# Side-chain chemistry of a nanobody interface with a putative nitrite reductase subunit

The site examined here posed a problem of mixed chemistry. Its strands and loops placed nonpolar isoleucine, valine, leucine and proline among acidic and basic residues, so a binder had to cover hydrocarbon surface without leaving nearby polar groups unpartnered. The target was a putative nitrite reductase small subunit from Sarcocystidae, possibly a single domain of it, and the binder was a 122-residue nanobody. All structures and effects on binding described below were inferred by computation, and none was observed experimentally.

Target sequence: METQIDSEGRVWYAAYSVEEVQRRPRRMVIDEQPVALWIWKNTPFAVDANCYHAGGALEQAVDIEEVSGQACIRCPLHRYVISIETGESFYQPVEFEKCPQTGKMVPVPLPWKSKGVKQRPHLAKVEGQRVWISLVPRKQPVASDKYAVATLNRE

Starting nanobody: QVQLVESGGGLVQAGGSLRLSCAASGSTFSINNMGWYRQAPGKQRELVAVILSNGKTFYADSVEGRSTISSDNAKNTVYLQLSSLKPEDTAVYYCNANLASLGSRGKSAAYWGQGTQVTVSS

The two are predicted to dock like this:
């Protein structure tokens, strides 16, 4: 796998072209670690490819939505909301209020809340119309680590 | 913050060997990789070797076959073994560490030591 070392001493792995990632999210394995890639507003992002909850393939989440000012995706298995910028998982609590037209109690969404970082983010950059990735080491534990294997049995 | 302290430099005859050490302290658990650079008088700083947290190594062409980078992760220490030294290897050798931190924006930082002098006499 092609590598470069920048002027600050960081090691970068060559990934897909910008055009390829713009067409759809991509999955690749770097040093036996599966990583998923997106581009959002001309900025590349990368996180562990297997969702922290049950190992769902996050690169299958093609739709990006803004939640709490961050680019987020929904895991295809259980719809968990994950920021591709930070690796935070978000949820939206509800409260029940009486509908003035029907008199029935209906759920009303409250502001989004963060569960903290659950999906390990990695560094990504664009150089020469290509996305490059630098892996974040796993010394500090993150919930996605238990699914961070090149071959995952999703049973 | 991370602090880096190099040691092991000195004066050596051509053909000799030296082992440089770099100890990292402070908030070290996010260190992504460590490496060695060198700068000779009047020249730009150049890469010597890099070691990743998974043990992968990379070497500059000028020292390939004559240097070995290794790490003791329990001590957050990186070593550079230089052998078959030439006068052209005379330089200040700098240790480097870069970190990749977790957080809302995925930030990174690079840290450098003060350097250790290696002088190779003919």
């Amino acid at each position: 796998m092609e590598t470069q070392i920048d002027s600050e001493g960081r090691v970068w792995y060559a990934a897909y072209s910008v055009e390829e990632v713009q067409r759809r999210p991509r999955r690749m394995v770097i040093d036996e670690q599966p990583v998923a890639l997106w581009i959002w507003k001309n900025t590349p992002f990368a996180v562990d490819a297997n969702c922290y909850h049950a190992g769902g393939a996050l690169e299958q989440a093609v739709d990006i939505e803004e939640v709490s000012g961050q680019a987020c995706i929904r895991c295809p298995l259980h719809r968990y909301v994950i920021s591709i910028e930070t690796g935070e998982s978000f949820y939206q609590p509800v409260e029940f209020e009486k509908c003035p037209q029907t008199g029935k109690m209906v759920p009303v969404p409250l502001p989004w809340k963060s569960k903290g970082v659950k999906q390990r983010p990695h560094l990504a950059k664009v150089e020469g119309q290509r996305v490059w990735i630098s892996l974040v080491p796993r010394k500090q534990p993150v919930a996605s680590d238990k699914y961070a294997v090149a071959t995952l049995n999703r049973e | 913050q991370v602090q880096l302290v190099e040691s092991g430099g000195g004066l050596v005859q051509a053909g000799g060997s030296l082992r440089l050490s770099c100890a990292a302290s402070g908030s070290t658990f996010s260190i992504n990789n460590m490496g060695w650079y060198r700068q000779a008088p009047g020249k730009q700083r150049e890469l010597v070797a890099v070691i990743l947290s998974n043990g992968k190594t990379f070497y500059a062409d000028s020292v390939e076959g004559r240097s070995t980078i290794s790490s003791d992760n329990a001590k957050n220490t990186v070593y550079l073994q230089l052998s078959s030294l030439k006068p052209e290897d005379t330089a200040v050798y700098y240790c480097n560490a870069n970190l990749a931190s977790l957080g809302s924006r995925g930030k990174s930082a690079a840290y450098w030591g003060q350097g250790t002098q290696v002088t190779v006499s003919s």

Residues were numbered sequentially along each chain, not by an antibody scheme. In the starting model, the binder's CDR2 loop covered target Thr3, Ile5 and Val11, CDR1 reached Gly9 and Pro137, and CDR3 extended from Glu8 and Arg10 to Pro121. Each variant was built on and compared with the baseline, the best design up to that point.

## 1. Binder position 50

Tryptophan in place of Val50 was predicted to be strongly deleterious. The CDR2 valine had rested against target Ile5, whereas the variant could not be placed reliably on the target. The much larger indole ring probably did not fit the space, and valine was retained.

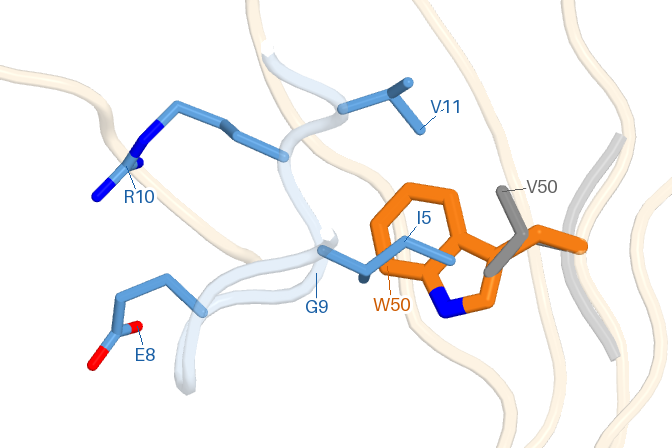
Tryptophan in place of Val50, laid onto the baseline pose near target Ile5 and Val11, with the old side chain gray, the new one orange and target residues blue. In every panel, a dashed line is a polar contact in that particular model; the text goes by what most predictions agree on, which may be fewer bonds.

## 2. Binder position 98

Valine in place of Asn98 was predicted to be strongly beneficial. In CDR3, asparagine had lain against target Arg10; valine kept that contact and added Gly9, although binder Phe58 lost target Ile5. A compact hydrocarbon plausibly suited the glycine and the aliphatic stem of the arginine better than an amide, which is costly to strip of water. This variant became the baseline.

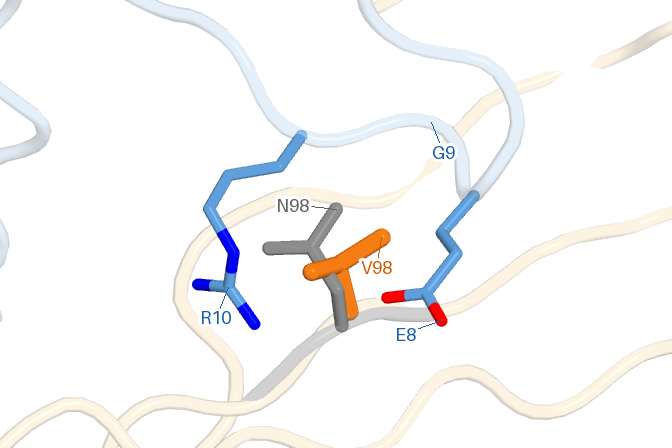
Valine in place of Asn98, beside target Gly9 and Arg10.

## 3. Binder positions 33 and 102

Threonine in place of Asn33, together with asparagine in place of Leu102, was predicted to be severely deleterious. Asn33 in CDR1 had hydrogen-bonded to the backbone of target Gly9, and Leu102 in CDR3 had contacted target Arg120, Pro121, Gln140 and Val142. No dependable complex emerged. Either a lost hydrogen bond or lost nonpolar contact could have been responsible, and neither change was kept.

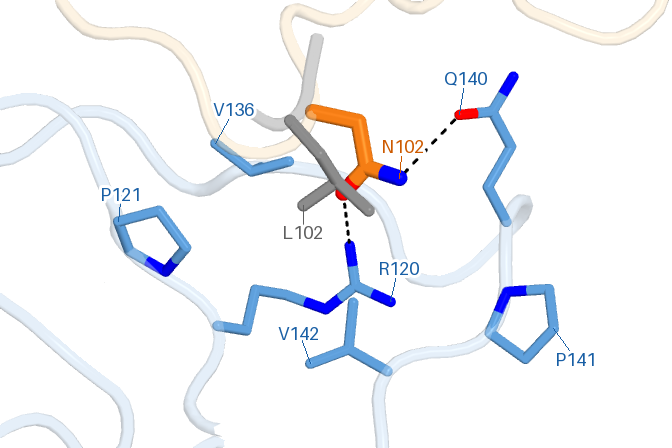
Asparagine in place of Leu102, with target Arg120, Pro121, Gln140 and Val142.

## 4. Binder positions 96 and 108

A strongly deleterious effect was predicted for aspartate in place of Asn96 combined with isoleucine in place of Ser108. These CDR3 residues had hydrogen-bonded to the backbone of target Glu8 and to target Arg10, respectively, and the variant's placement was uncertain. Aspartate would bring negative charge near a glutamate, while isoleucine lacks a hydroxyl, but their effects could not be separated. Both were discarded.

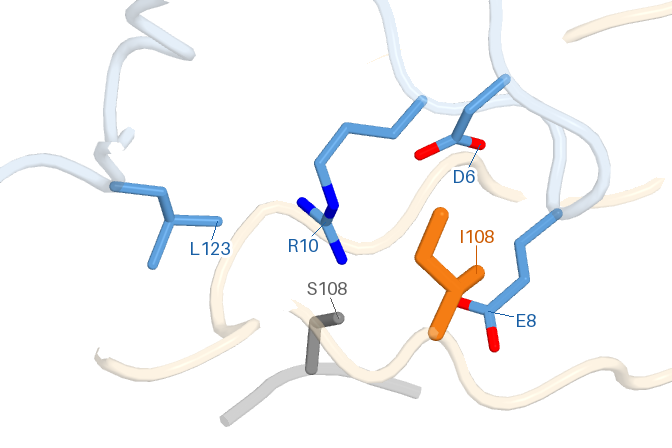
Isoleucine in place of Ser108, laid onto the baseline pose near target Arg10 and Leu123.

## 5. Binder position 102

Isoleucine in place of Leu102 was predicted to be neutral. It preserved the contacts with target Pro121, Gln140 and Val142 and exchanged Arg120 for Val117. The patch appeared to accept either shape of aliphatic side chain, and leucine remained in the baseline.

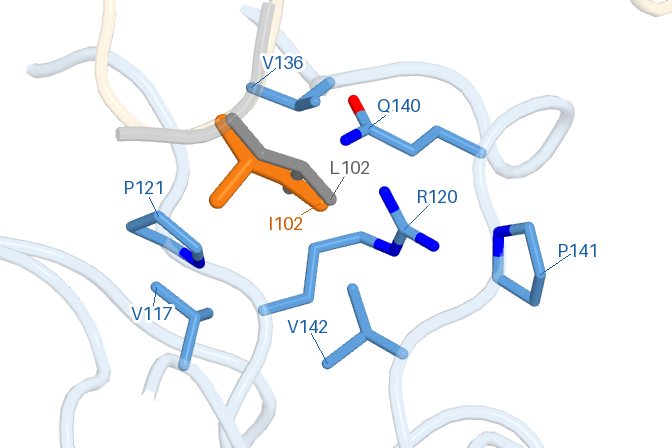
Isoleucine in place of Leu102, among target Val117, Pro121, Gln140 and Val142.

## 6. Binder position 52

Phenylalanine in place of Leu52 was predicted to be highly deleterious. The CDR2 leucine had sat against target Val11, but the variant yielded no trustworthy binding arrangement. As at binder position 50, an aromatic ring may have been too bulky for a close aliphatic contact. Leucine stayed.

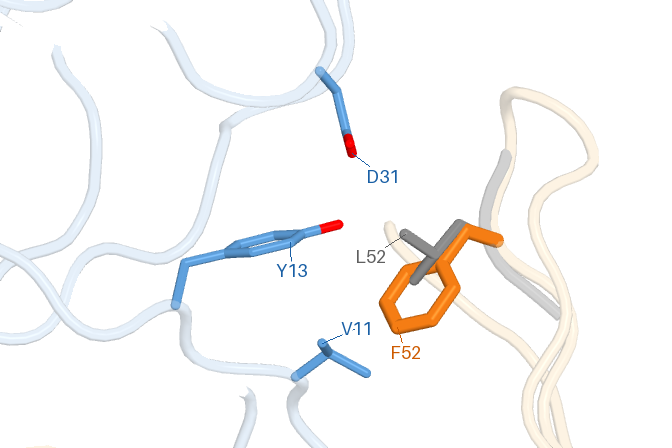
Phenylalanine in place of Leu52, laid onto the baseline pose near target Val11, Tyr13 and Asp31.

## 7. Binder position 106

Leucine in place of Gly106 was predicted to be beneficial. The CDR3 glycine had only grazed target Leu123, whereas leucine engaged Pro121, His122, Leu123 and Val136. Binder Ser108 also gained contact with target Leu123 and a backbone hydrogen bond to Arg10. Filling this largely nonpolar patch apparently outweighed losses elsewhere, including the salt bridge from binder Arg105 to target Glu85. The change was carried forward.

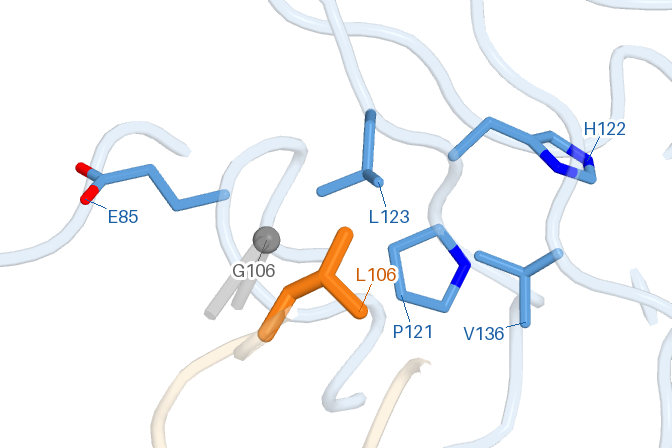
Leucine in place of Gly106, with the old binder laid onto the new pose near target Pro121, His122, Leu123 and Val136.

## 8. Binder position 58

Histidine in place of Phe58 was predicted to be deleterious. The CDR2 phenylalanine had spanned target Thr3, Ile5 and Val11, but histidine reached only Thr3 and Ile5. Its smaller, more polar ring probably covered this strand surface less well, and phenylalanine was kept.

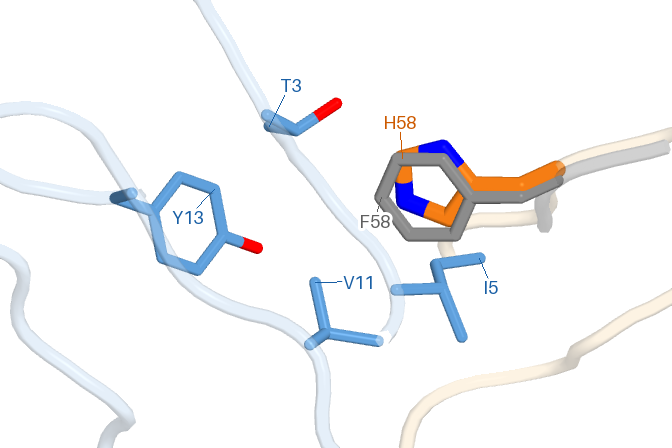
Histidine in place of Phe58, over target Thr3, Ile5 and Val11.

## 9. Binder position 30

For arginine in place of Ser30, the prediction was neutral. Both side chains made only glancing contact with target Gln140, suggesting that added length and charge found no partner at this edge of CDR1. The baseline was unchanged.

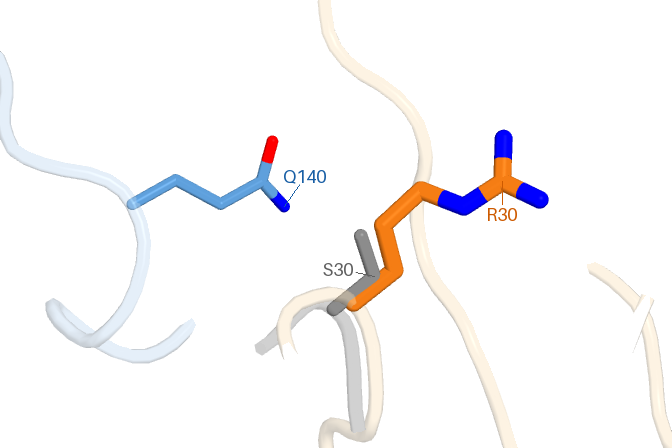
Arginine in place of Ser30, near target Gln140.

## 10. Binder position 105

Lysine in place of Arg105 was likewise predicted to be neutral. With its salt bridge already absent from the baseline, the CDR3 arginine merely brushed target Thr86, as did lysine. The exchange conserved charge at an apparently peripheral position and was not adopted.

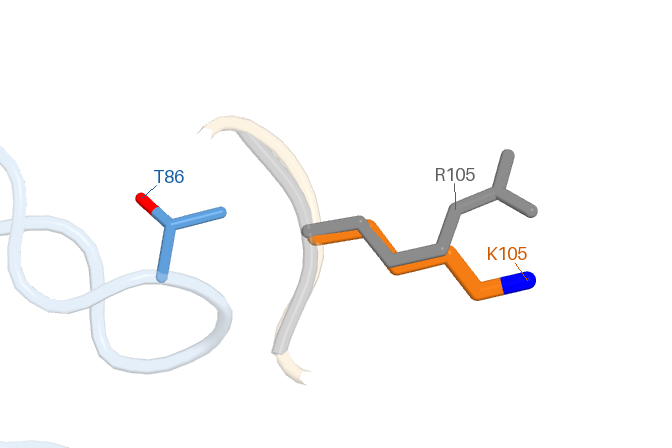
Lysine in place of Arg105, near target Thr86.

## 11. Binder positions 103 and 108

Methionine in place of Gly103, paired with aspartate in place of Ser108, was predicted to be deleterious. The CDR3 glycine had skimmed target Thr86 and Val117, and methionine found no lasting partner. Aspartate lost the serine's hydrogen bonds to target Arg10 and its contact with Leu123, only grazing Glu8 and Arg10 despite the arginine's complementary charge. Binder Leu106 also lost target Pro121, His122 and Val136, suggesting that one or both changes had displaced the loop. Neither was retained.

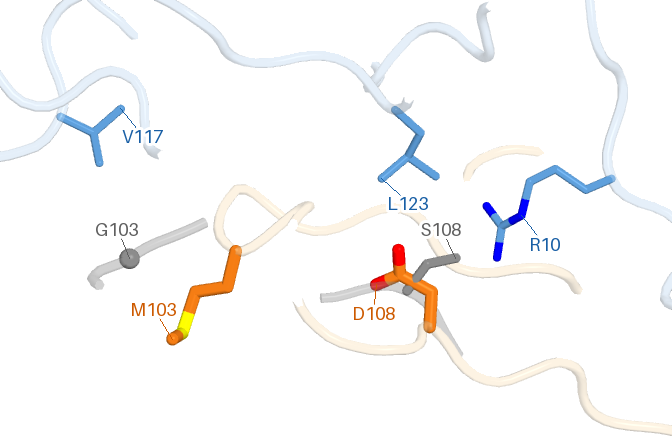
Aspartate in place of Ser108 and methionine in place of Gly103, with target Arg10, Val117 and Leu123.

## 12. Binder position 110

Serine in place of Ala110 was predicted to be neutral. It maintained this CDR3 position's contact with target Glu8 and added a hydrogen bond to that residue's backbone, while binder Ser108 lost its backbone bond to target Arg10. The gain and loss may have cancelled, and alanine stayed.

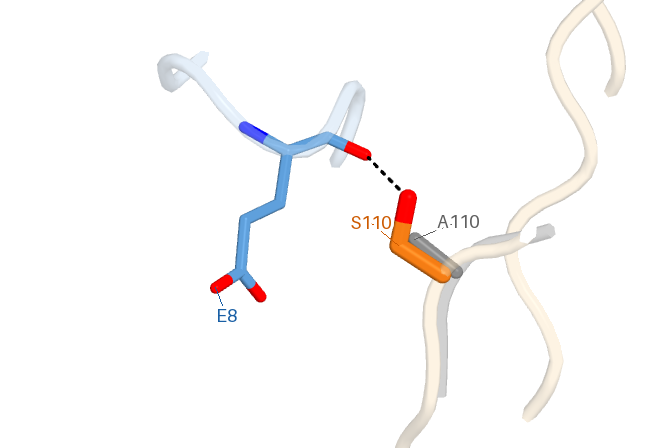
Serine in place of Ala110, beside target Glu8.

## 13. Binder position 110

A neutral effect was predicted for tyrosine in place of Ala110. Tyrosine lay against target Glu8 as alanine had, so the position seemed to tolerate bulk without rewarding it. Hydrogen bonding to target Arg10 shifted from binder Ser108 to the backbone of binder Leu99 without evident penalty. The baseline stood.

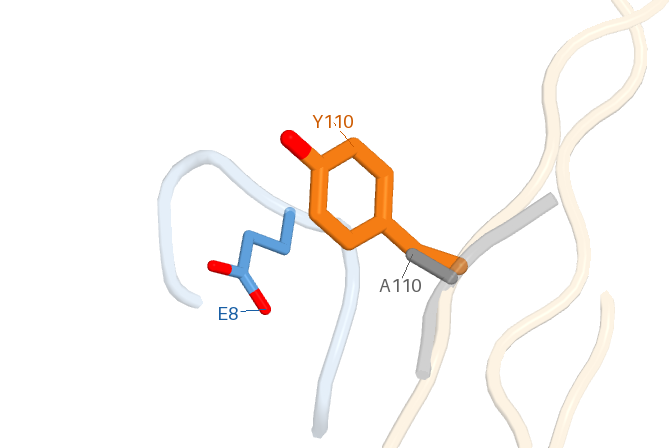
Tyrosine in place of Ala110, beside target Glu8.

## 14. Binder positions 29 and 106

Serine in place of Phe29, with alanine in place of Leu106, was predicted to be strongly deleterious. Position 29 in CDR1 stayed in marginal contact with target Lys139 and Gln140. Alanine retained target Pro121 but gave up His122, Leu123 and Val136, and the returning salt bridge between binder Arg105 and target Glu85 did not compensate. Uncovering the patch was a plausible cause, although removing Phe29 might also have disturbed CDR1. Both changes were rejected.

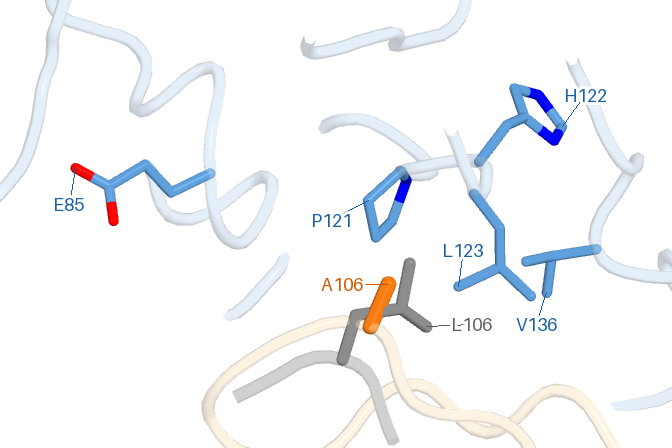
Alanine in place of Leu106, with target Pro121, His122, Leu123 and Val136.

## 15. Binder positions 108 and 109

Arginine in place of Ser108 and valine in place of Ala109 were together predicted to be severely deleterious. The serine had engaged target Arg10 and Leu123, the alanine had scarcely met Arg10, and the variant could not be positioned with confidence. Crowding or repulsion between the arginines was possible, but the valine's share was unknown. Neither change was kept.

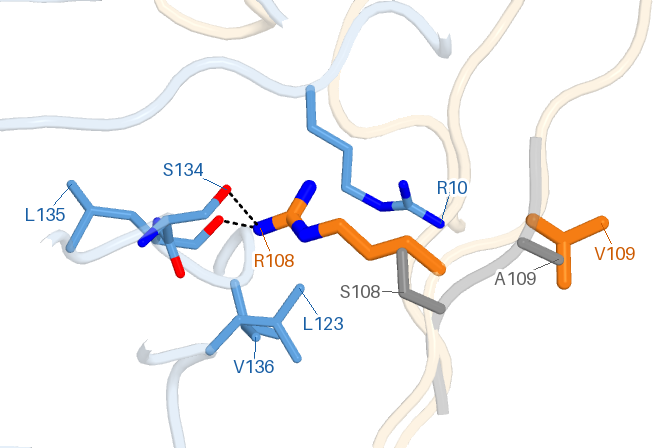
Arginine in place of Ser108 and valine in place of Ala109, near target Arg10 and Leu123.

## 16. Binder position 102

Aspartate in place of Leu102 was predicted to be strongly deleterious. Leucine had covered target Pro121 and Gln140, whereas aspartate held no persistent contact, and binder Asn32 lost its hydrogen bond to the backbone of target Leu135. Given the tolerance of isoleucine and the outcome of the variant containing asparagine, the position appeared to need a nonpolar side chain. Leucine was retained.

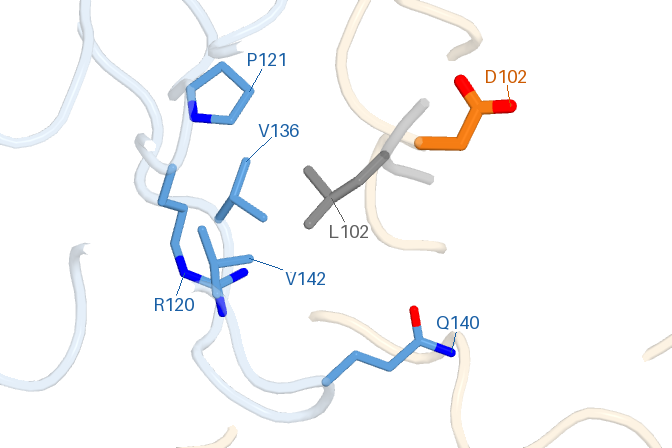
Aspartate in place of Leu102, near target Pro121 and Gln140.

## 17. Binder position 108

Valine in place of Ser108 was predicted to be highly deleterious. It still touched target Arg10 and Leu123 but lost the serine's side-chain and backbone hydrogen bonds to Arg10, and a new bond from binder Tyr37 to the backbone of target Gly9 did not make up the difference. Because the serine's bonds had also vanished without penalty in variant 13, their loss was an incomplete explanation. A larger, branched side chain may also have strained the loop. Serine stayed.

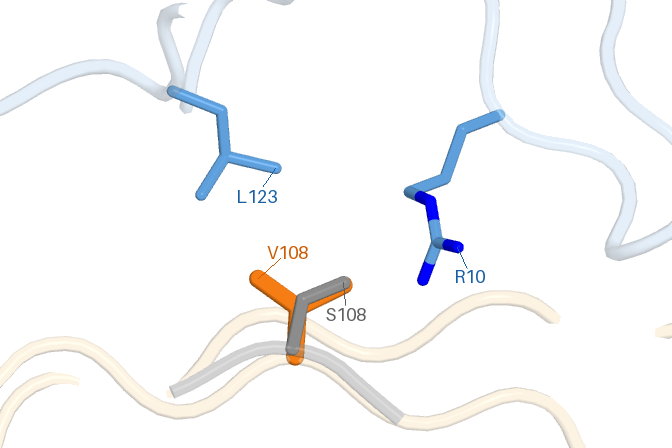
Valine in place of Ser108, beside target Arg10 and Leu123.

## 18. Binder positions 53 and 109

Threonine in place of Ser53, combined with glutamate in place of Ala109, was predicted to be beneficial. In CDR2, threonine turned slight contact with target Pro137 and Lys139 into firm packing, while glutamate, like alanine, only skirted target Arg10. The backbone of binder Thr28 gained a hydrogen bond to target Lys139, although binder Leu102 lost target Gln140 and binder Leu106 lost target Val136. The added methyl group or long-range attraction to Arg10 could have helped, but neither change was tested alone. Both were carried forward.

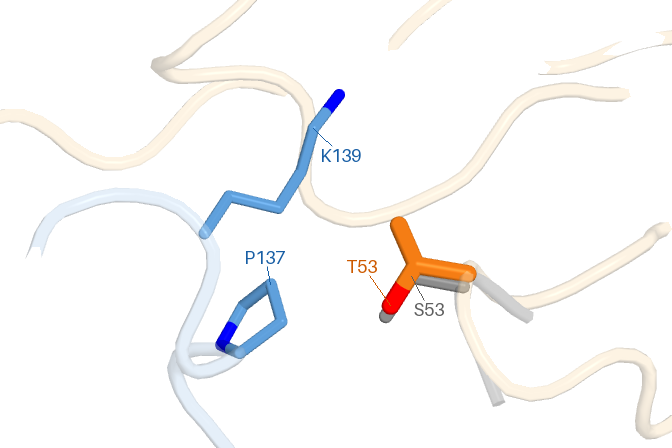
Threonine in place of Ser53, beside target Pro137 and Lys139.

## The resulting design and the preferences of the site

Variant 18 was the best design overall, carrying Val98, Leu106, Thr53 and Glu109. It was predicted to be far superior to the starting nanobody, and its interface was modelled with confidence.

Final nanobody: QVQLVESGGGLVQAGGSLRLSCAASGSTFSINNMGWYRQAPGKQRELVAVILTNGKTFYADSVEGRSTISSDNAKNTVYLQLSSLKPEDTAVYYCNAVLASLGSRLKSEAYWGQGTQVTVSS

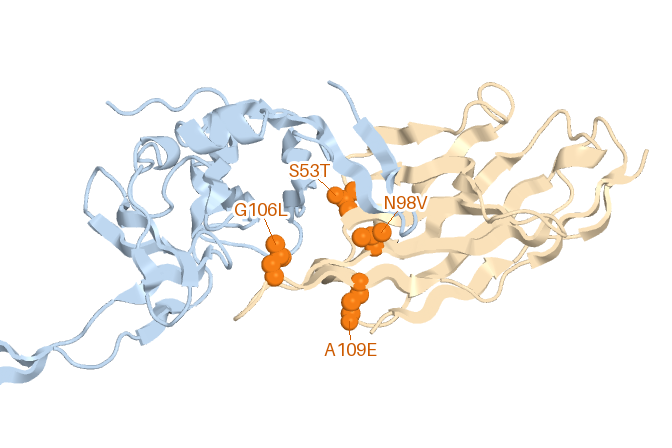
The whole final complex, with the target pale blue, the binder pale orange and the side chains that differ from the start as orange spheres.

The predictions favored nonpolar side chains sized to each patch. In CDR2, these were binder Val50 and Leu52 against target Ile5 and Val11, with the phenyl ring of Phe58 across Thr3, Ile5 and Val11. In CDR3, they were valine at 98 against target Gly9 and Arg10, leucine or isoleucine at 102 against Pro121, and leucine at 106 against Pro121, His122 and Leu123. Threonine at 53, beside target Pro137 and Lys139, was supported only jointly with glutamate at 109.

Among polar contacts, the predictions favored a small serine at binder position 108, next to target Arg10. Binder Asn33 and Asn96, bonded to the backbones of target Gly9 and Glu8, also seemed worth preserving, though each was replaced only alongside another change. Binder positions 30, 105 and 110 tolerated the substitutions tried but offered no gain. The computed results argued against aromatic bulk at 50 and 52, histidine at 58, negative charge at 102, and enlarging the side chain at 108.